# Polar and nonpolar recognition on a Spiroplasma plectrovirus-related protein

A surface that mixes exposed hydrophobic side chains with lysines, amides and free backbone groups poses a double problem: a binder must cover the greasy parts without stranding the polar ones. The site studied here, on a plectrovirus-related protein from Spiroplasma, was of this kind, and its partner was a 74-residue minibinder. All structures were predicted, and every verdict on binding came from a computed assessment of the interface rather than from experiment.

Target sequence: MVINNKNCSYVIDNSDNTVFISGNPKKSYLFPLFITEQKQIFFIRMISIFPKSDEKNYVEILNWNEIEKLKKTTYIRFDKNKNDIHSKWEYKIKKYEYIYDEKIEQYREEILRKALKCIYIQPIYYKYINEELEKIKK

Starting binder: NELGLSKEELEAIIEYLKYILFQLWEELYKANGAPGEVYSYEETKRRTKSPEAKRIFRRIDIVQDIIEFLEDNL

In the starting model, binder helix 1 lay against target Gln122, Pro123 and Ile124. The following loop set Val38 among target Thr36, Phe42, Ile124, Tyr125 and Tyr128. Helix 2 met target Lys82, while helix 3 faced Lys80, Ile119 and Tyr120. All replacements below were in the binder.

## Helix 2 and the loop before it

In the first trial, E42I scored far below the starting design. Binder Glu42, in helix 2, had only grazed target Asn83, yet with isoleucine the complex could not be placed reliably. So faint a contact did not explain the loss.

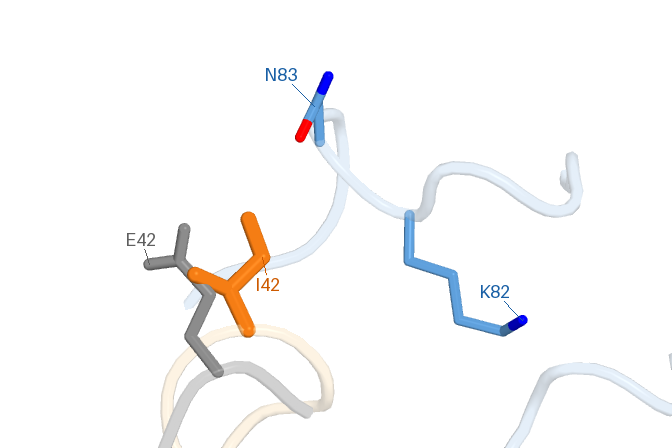
E42I near target Lys82 and Asn83, with the old side chain gray, the new one orange and target residues blue. Each close-up shows one of several predicted models, with close polar atoms joined by dashes; the text goes by what most predictions agree on, which may be fewer bonds.

Y39L was predicted to improve binding and became the running best. Leucine kept this loop position's backbone hydrogen bonds to target Gln122 and Tyr125, while binder Asp61 gained a salt bridge to target Lys80. The smaller side chain may have let the binder settle differently.

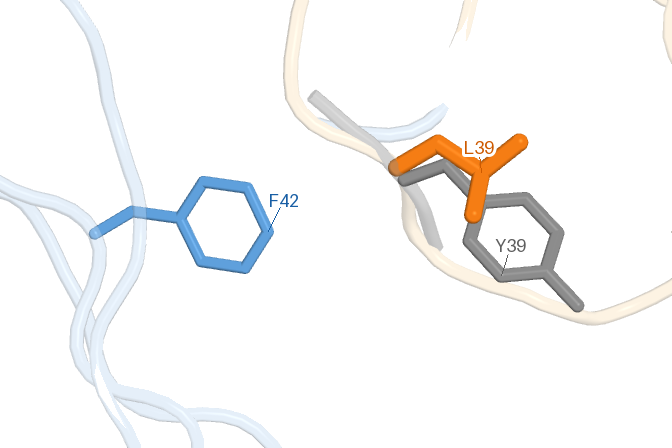
Y39L beside target Phe42.

Y41D/Q64A was strongly disfavored by the calculation. In the running best, binder Tyr41 lay against target Asn81 and hydrogen-bonded to it, while Gln64 in helix 3 bonded to the backbone of target Ile119 and rested on Tyr120. The variant had no dependable pose, and this trial could not apportion the blame.

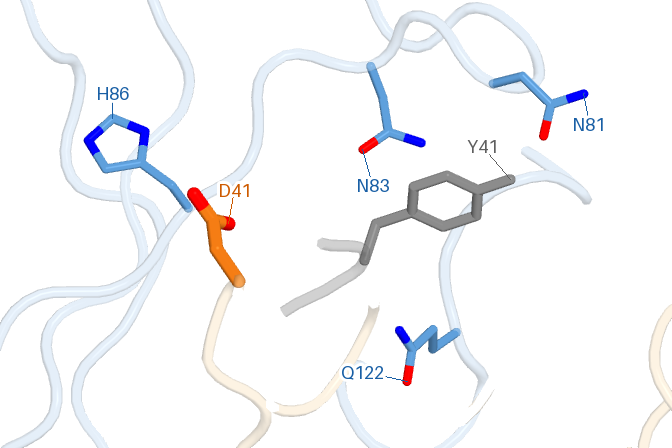
Y41D, laid onto the earlier design's pose, with target Asn81, Asn83, His86 and Gln122.

## The helical faces

I20V/Q64A was expected to reduce affinity sharply. Position 20 in helix 1 made no lasting contact with either side chain. Ala64, too short to replace the amide's interactions, merely brushed target Ile119, and the Asp61 bridge to target Lys80 disappeared. Position 64 was the likelier cause, though it was not isolated.

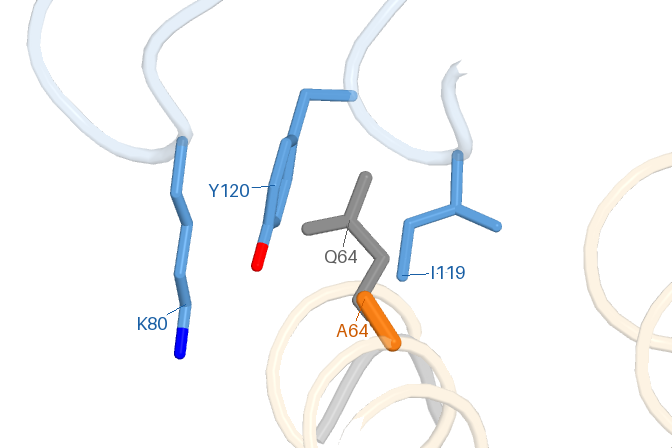
Q64A with target Lys80, Ile119 and Tyr120.

Q64Y scored level with the running best, which was retained. The ring lay against target Ile119 and Tyr120 without the backbone hydrogen bond. Binder Thr44 also lost its bond to target Gln122, and Asp61 its bridge to Lys80. Broad aromatic contact may have compensated.

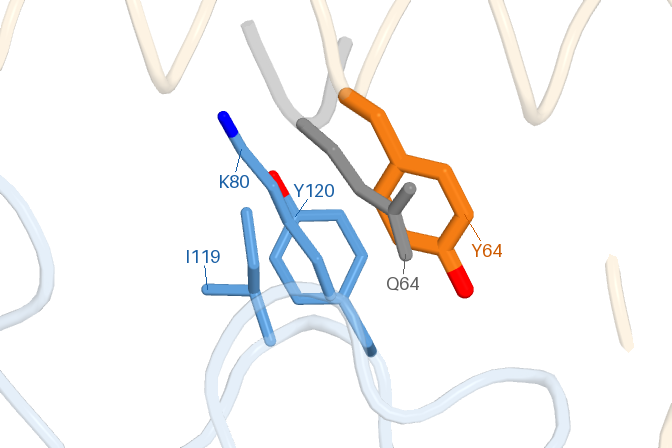
Q64Y with target Lys80, Ile119 and Tyr120.

Y41D alone was predicted to destabilize the complex severely. The tyrosine's contact with target Asn81 was removed, and no credible binding arrangement emerged. A short carboxylate offers little surface and is costly to take out of water, which plausibly made it a poor substitute for the ring.

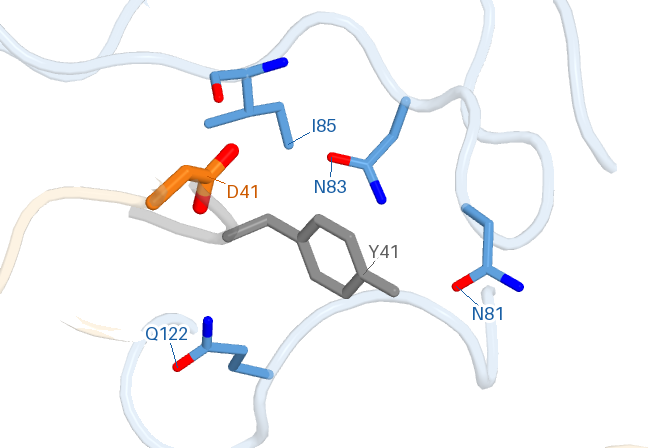
Y41D, superimposed on the earlier design's pose, with target Asn81, Asn83, Ile85 and Gln122.

F22H left predicted binding essentially unchanged and was not adopted. Histidine preserved helix 1's contact with target Pro123 and also reached Tyr126. Flat rings pair well with proline, and a more polar one apparently served equally.

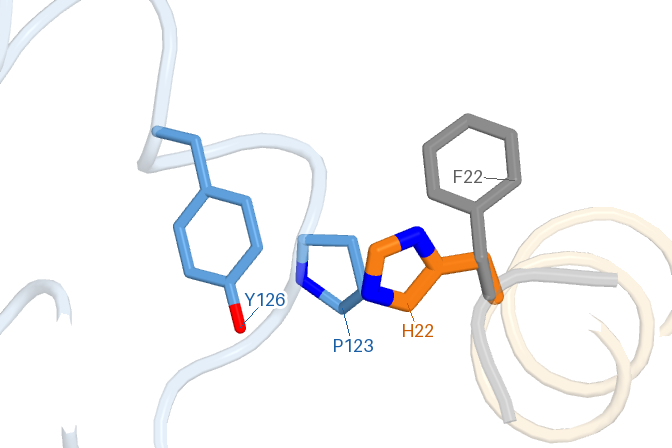
F22H beside target Pro123 and Tyr126.

F22H/Q64A scored far below the running best. His22 again met target Pro123 and Tyr126, but Ala64 only skimmed Ile119 and Tyr120. Binder Glu68 gained a bridge to target Lys80, whereas Asp61 lost its own and Thr44 released Gln122. Since F22H alone had been neutral, the comparison pointed to the alanine.

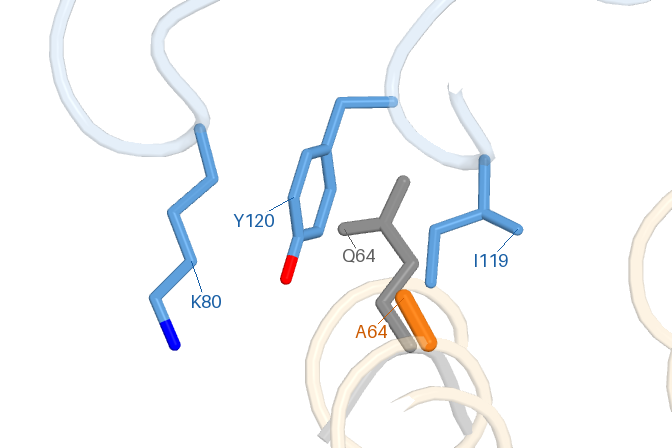
Q64A, from the F22H/Q64A variant, with target Lys80, Ile119 and Tyr120.

The calculation heavily disfavored Q64L. Leucine approaches glutamine in size but cannot offer a side-chain hydrogen bond to the backbone of target Ile119, and the binder's placement became uncertain. Given the tolerance of tyrosine, hydrophobic bulk seemed insufficient without a ring or a polar tip.

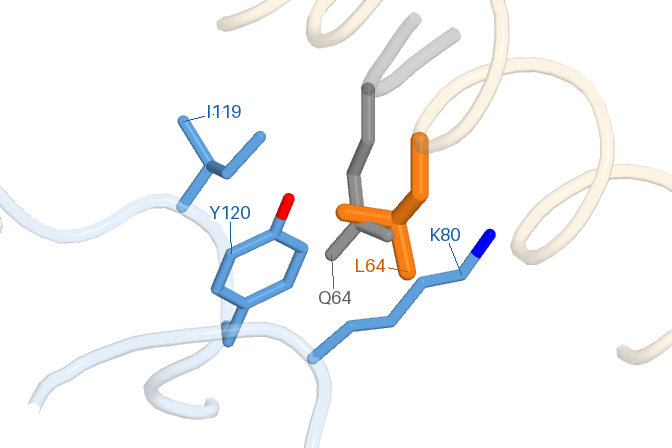
Q64L with target Lys80, Ile119 and Tyr120.

L39F/D61E was predicted to impair binding greatly. Phe39 retained the loop's backbone bonds, but Glu61 in helix 3 lost the aspartate's backbone hydrogen bond and salt bridge with target Lys80. Binder Asp65 let go of that lysine too. Added contacts from binder Phe22, Tyr41 and Gln64 to target Tyr126, Tyr120 and Ile119, respectively, did not compensate. The longer acid may have been misplaced, although the phenylalanine could also have contributed.

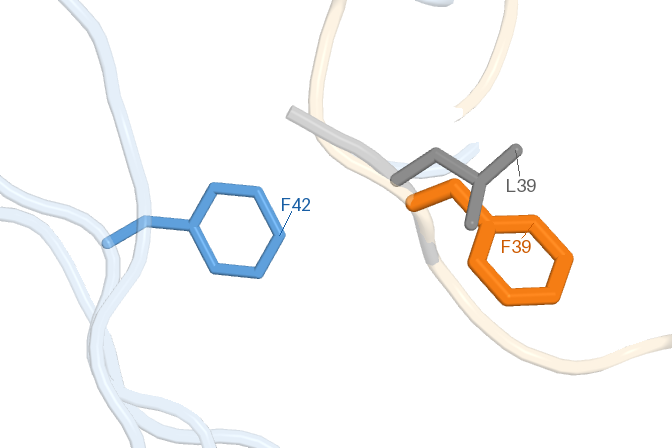
L39F beside target Phe42.

I13E/E71Q made no appreciable difference to the calculation, so the running best stood. Position 13 in helix 1 stayed clear of the target, and position 71 in helix 3 touched target Ile119 lightly as either acid or amide. Binder Tyr41 picked up a contact with target Asn83.

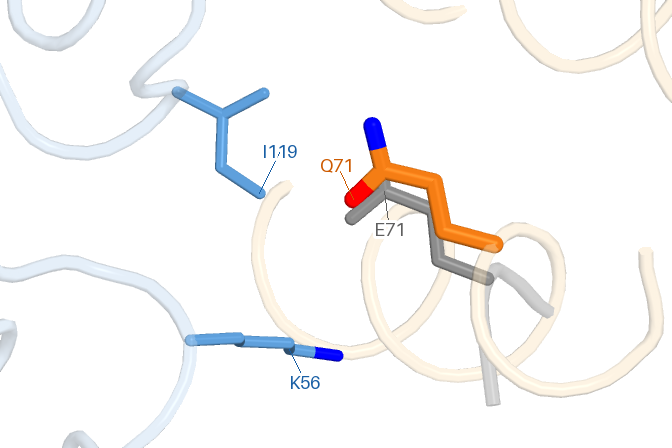
E71Q near target Lys56 and Ile119.

Y41W/I67W scored about the same as the running best and was not carried forward. Trp41 traded the tyrosine's Asn81 contacts for a hydrogen bond to the backbone of target Lys80. Trp67 in helix 3 covered target Ile119, as isoleucine had. Binder Gln64 and Glu68 also leaned on Ile119, though Gln64 lost its backbone bond. Both sites apparently had room for a large ring.

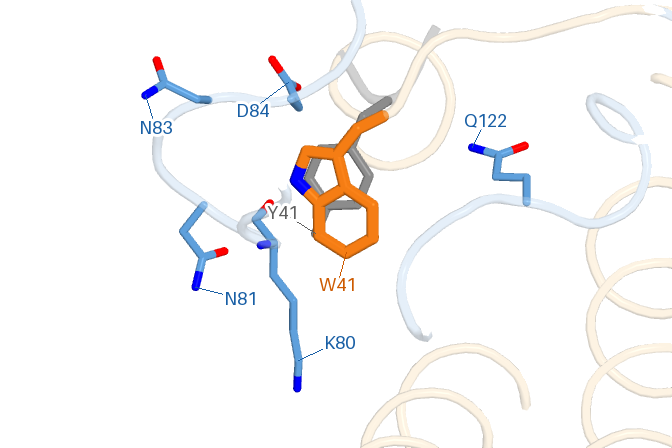
Y41W with target Lys80, Asn81, Asn83, Asp84 and Gln122.

With Q64I, affinity was expected to fall steeply. Isoleucine did contact target Ile119 and Tyr120, but the backbone bond vanished, along with binder Tyr29's bond to Gln122 and the bridges from Asp61 and Asp65 to Lys80. An aliphatic side chain here seemed to unsettle the wider polar network.

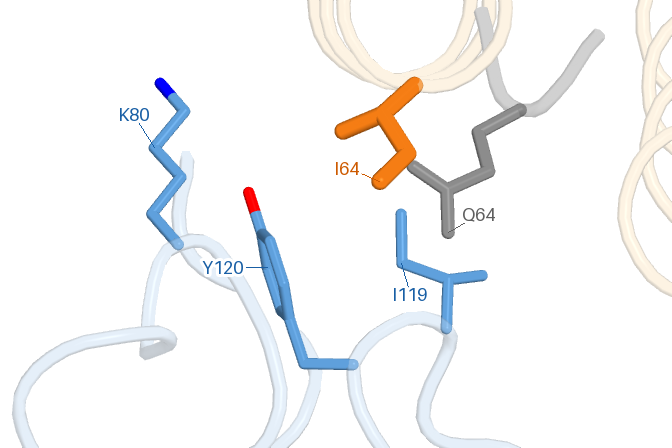
Q64I with target Lys80, Ile119 and Tyr120.

## The loop and the surrounding helices

L39F/Y41E was predicted to destabilize the complex markedly. The binder adopted another pose, in which Phe39 lacked the backbone bonds and only grazed target Gln38 and Trp89. Glu41 lay against Trp89, hydrogen-bonded to Tyr91 and paired with Lys92. The result echoed the earlier acid at position 41, but L39F remained a possible contributor.

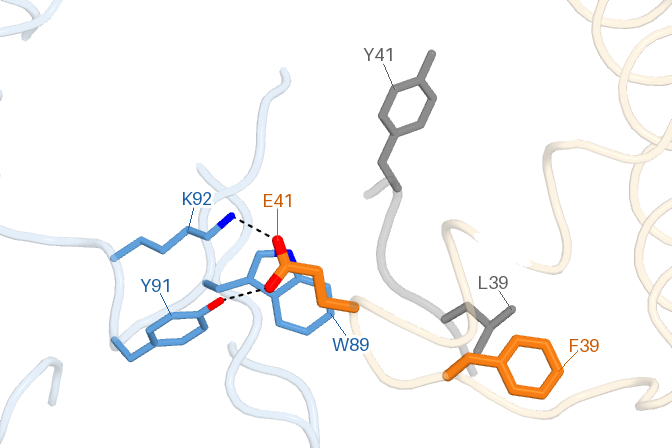
Y41E and L39F, with the old binder laid onto the new pose, near target Trp89, Tyr91 and Lys92.

E68H/E71I scored below the running best. Binder Glu68 had hydrogen-bonded to target Tyr120, whereas histidine made only glancing contact with Asn57, Ile119 and Tyr120. Ile71 remained peripheral, and Thr44 lost its bond to target Gln122. Losing a good acceptor for the tyrosine hydroxyl was a plausible cause, as was removing acids from a lysine-bearing surface.

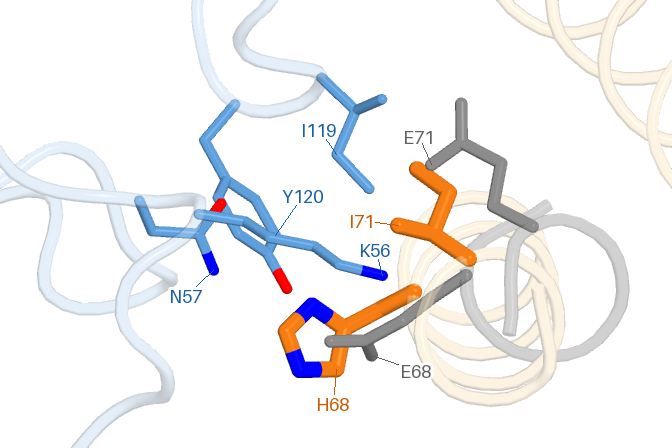
E68H and E71I with target Lys56, Asn57, Ile119 and Tyr120.

S40P was disfavored by the calculation. In the loop, serine had lightly touched target Phe42, Ile85, His86, Ser87, Gln122 and Tyr125. Proline pressed against Phe42 and His86, and binder Val38 gained contact with target Phe34. The added packing did not explain the decline; proline's rigidity or missing backbone NH may have mattered more.

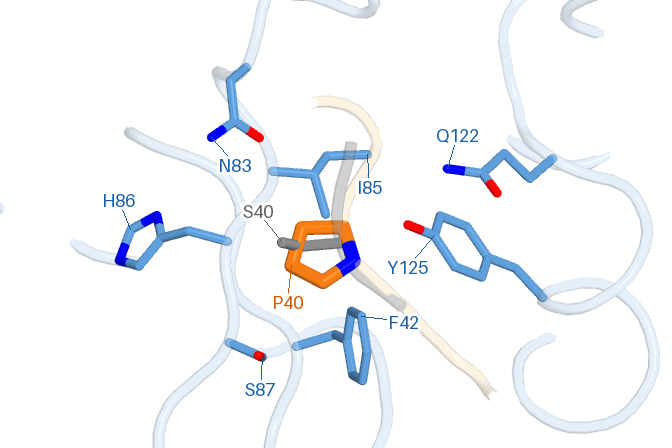
S40P among target Phe42, Asn83, Ile85, His86, Ser87, Gln122 and Tyr125.

V38L/T44E was expected to reduce affinity greatly. Leu38 kept valine's partners, reached target Phe34 and formed a backbone hydrogen bond with Gln40. Binder Glu37 and Gln64 gained contacts with target Trp89 and Ile119, respectively. However, Glu44 in helix 2 abandoned Gln122, and Asp61 lost Lys80. Either crowding by leucine or an unpartnered charge could have been responsible.

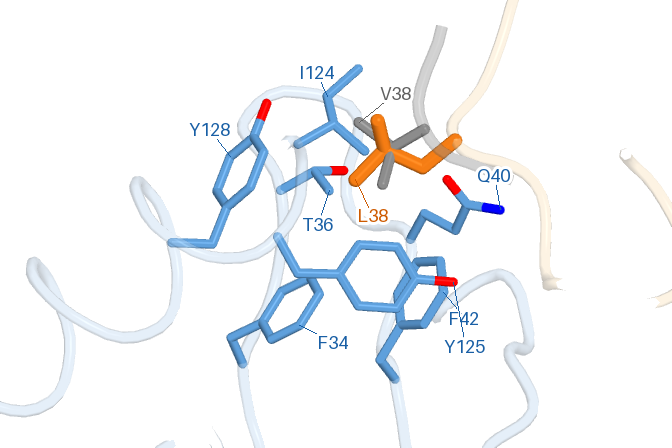
V38L among target Phe34, Thr36, Gln40, Phe42, Ile124, Tyr125 and Tyr128.

E26A/T44V was predicted to improve binding and became the running best. Position 26 in helix 1 had no persistent target contact before or after. Val44, shaped like threonine but lacking its hydroxyl, gave up the bond to target Gln122 and just brushed it. The contacts did not account for the gain; alanine's helical preference or easier burial of valine might have, but neither replacement was tested alone.

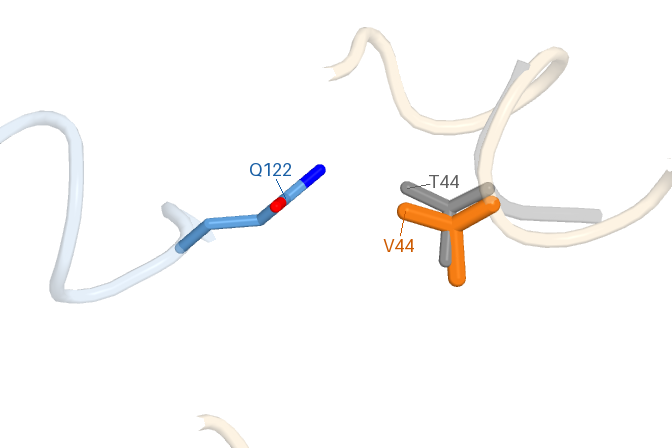
T44V beside target Gln122.

## The assembled interface

The best design overall carried E26A/Y39L/T44V and scored above the start, with a confidently predicted interface.

Final binder: NELGLSKEELEAIIEYLKYILFQLWAELYKANGAPGEVLSYEEVKRRTKSPEAKRIFRRIDIVQDIIEFLEDNL

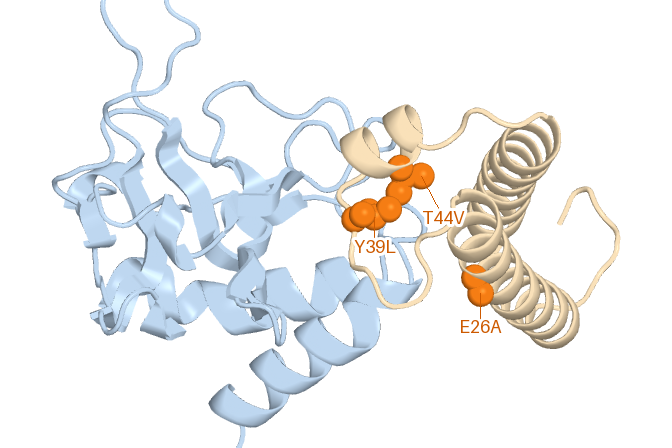
The final complex, with the target pale blue, the binder pale orange and side chains that differ from the start as orange spheres.

The predictions favored a binder with Val38 in the target's hydrophobic patch, leucine at 39 with its backbone bonded to target Gln122 and Tyr125, and serine rather than proline at 40. Rings at binder positions 22, 25 and 29 covered target Gln122 to Ile124. Helix 2 did best with an aromatic residue at 41, Glu42 retained, and valine at 44 in combination with Ala26.

In helix 3, the calculation favored glutamine or tyrosine at 64 and a hydrophobic residue at 67 against target Ile119 and Tyr120. Binder Asp61 and Asp65 paired with target Lys80, and Glu68 bonded to Tyr120. Glu71 ended in a salt bridge with target Lys56, while binder Asp72 lay near the like-charged target Asp54, an untested liability.

The clearest predicted hazards were aliphatic residues at 64, an acid at 41 and isoleucine at 42. Phe39, Glu61, Leu38 and Glu44 appeared only in strongly disfavored pairs and remained suspect. Extra packing was not reliably rewarded, especially when the contacts with target Lys80 were lost.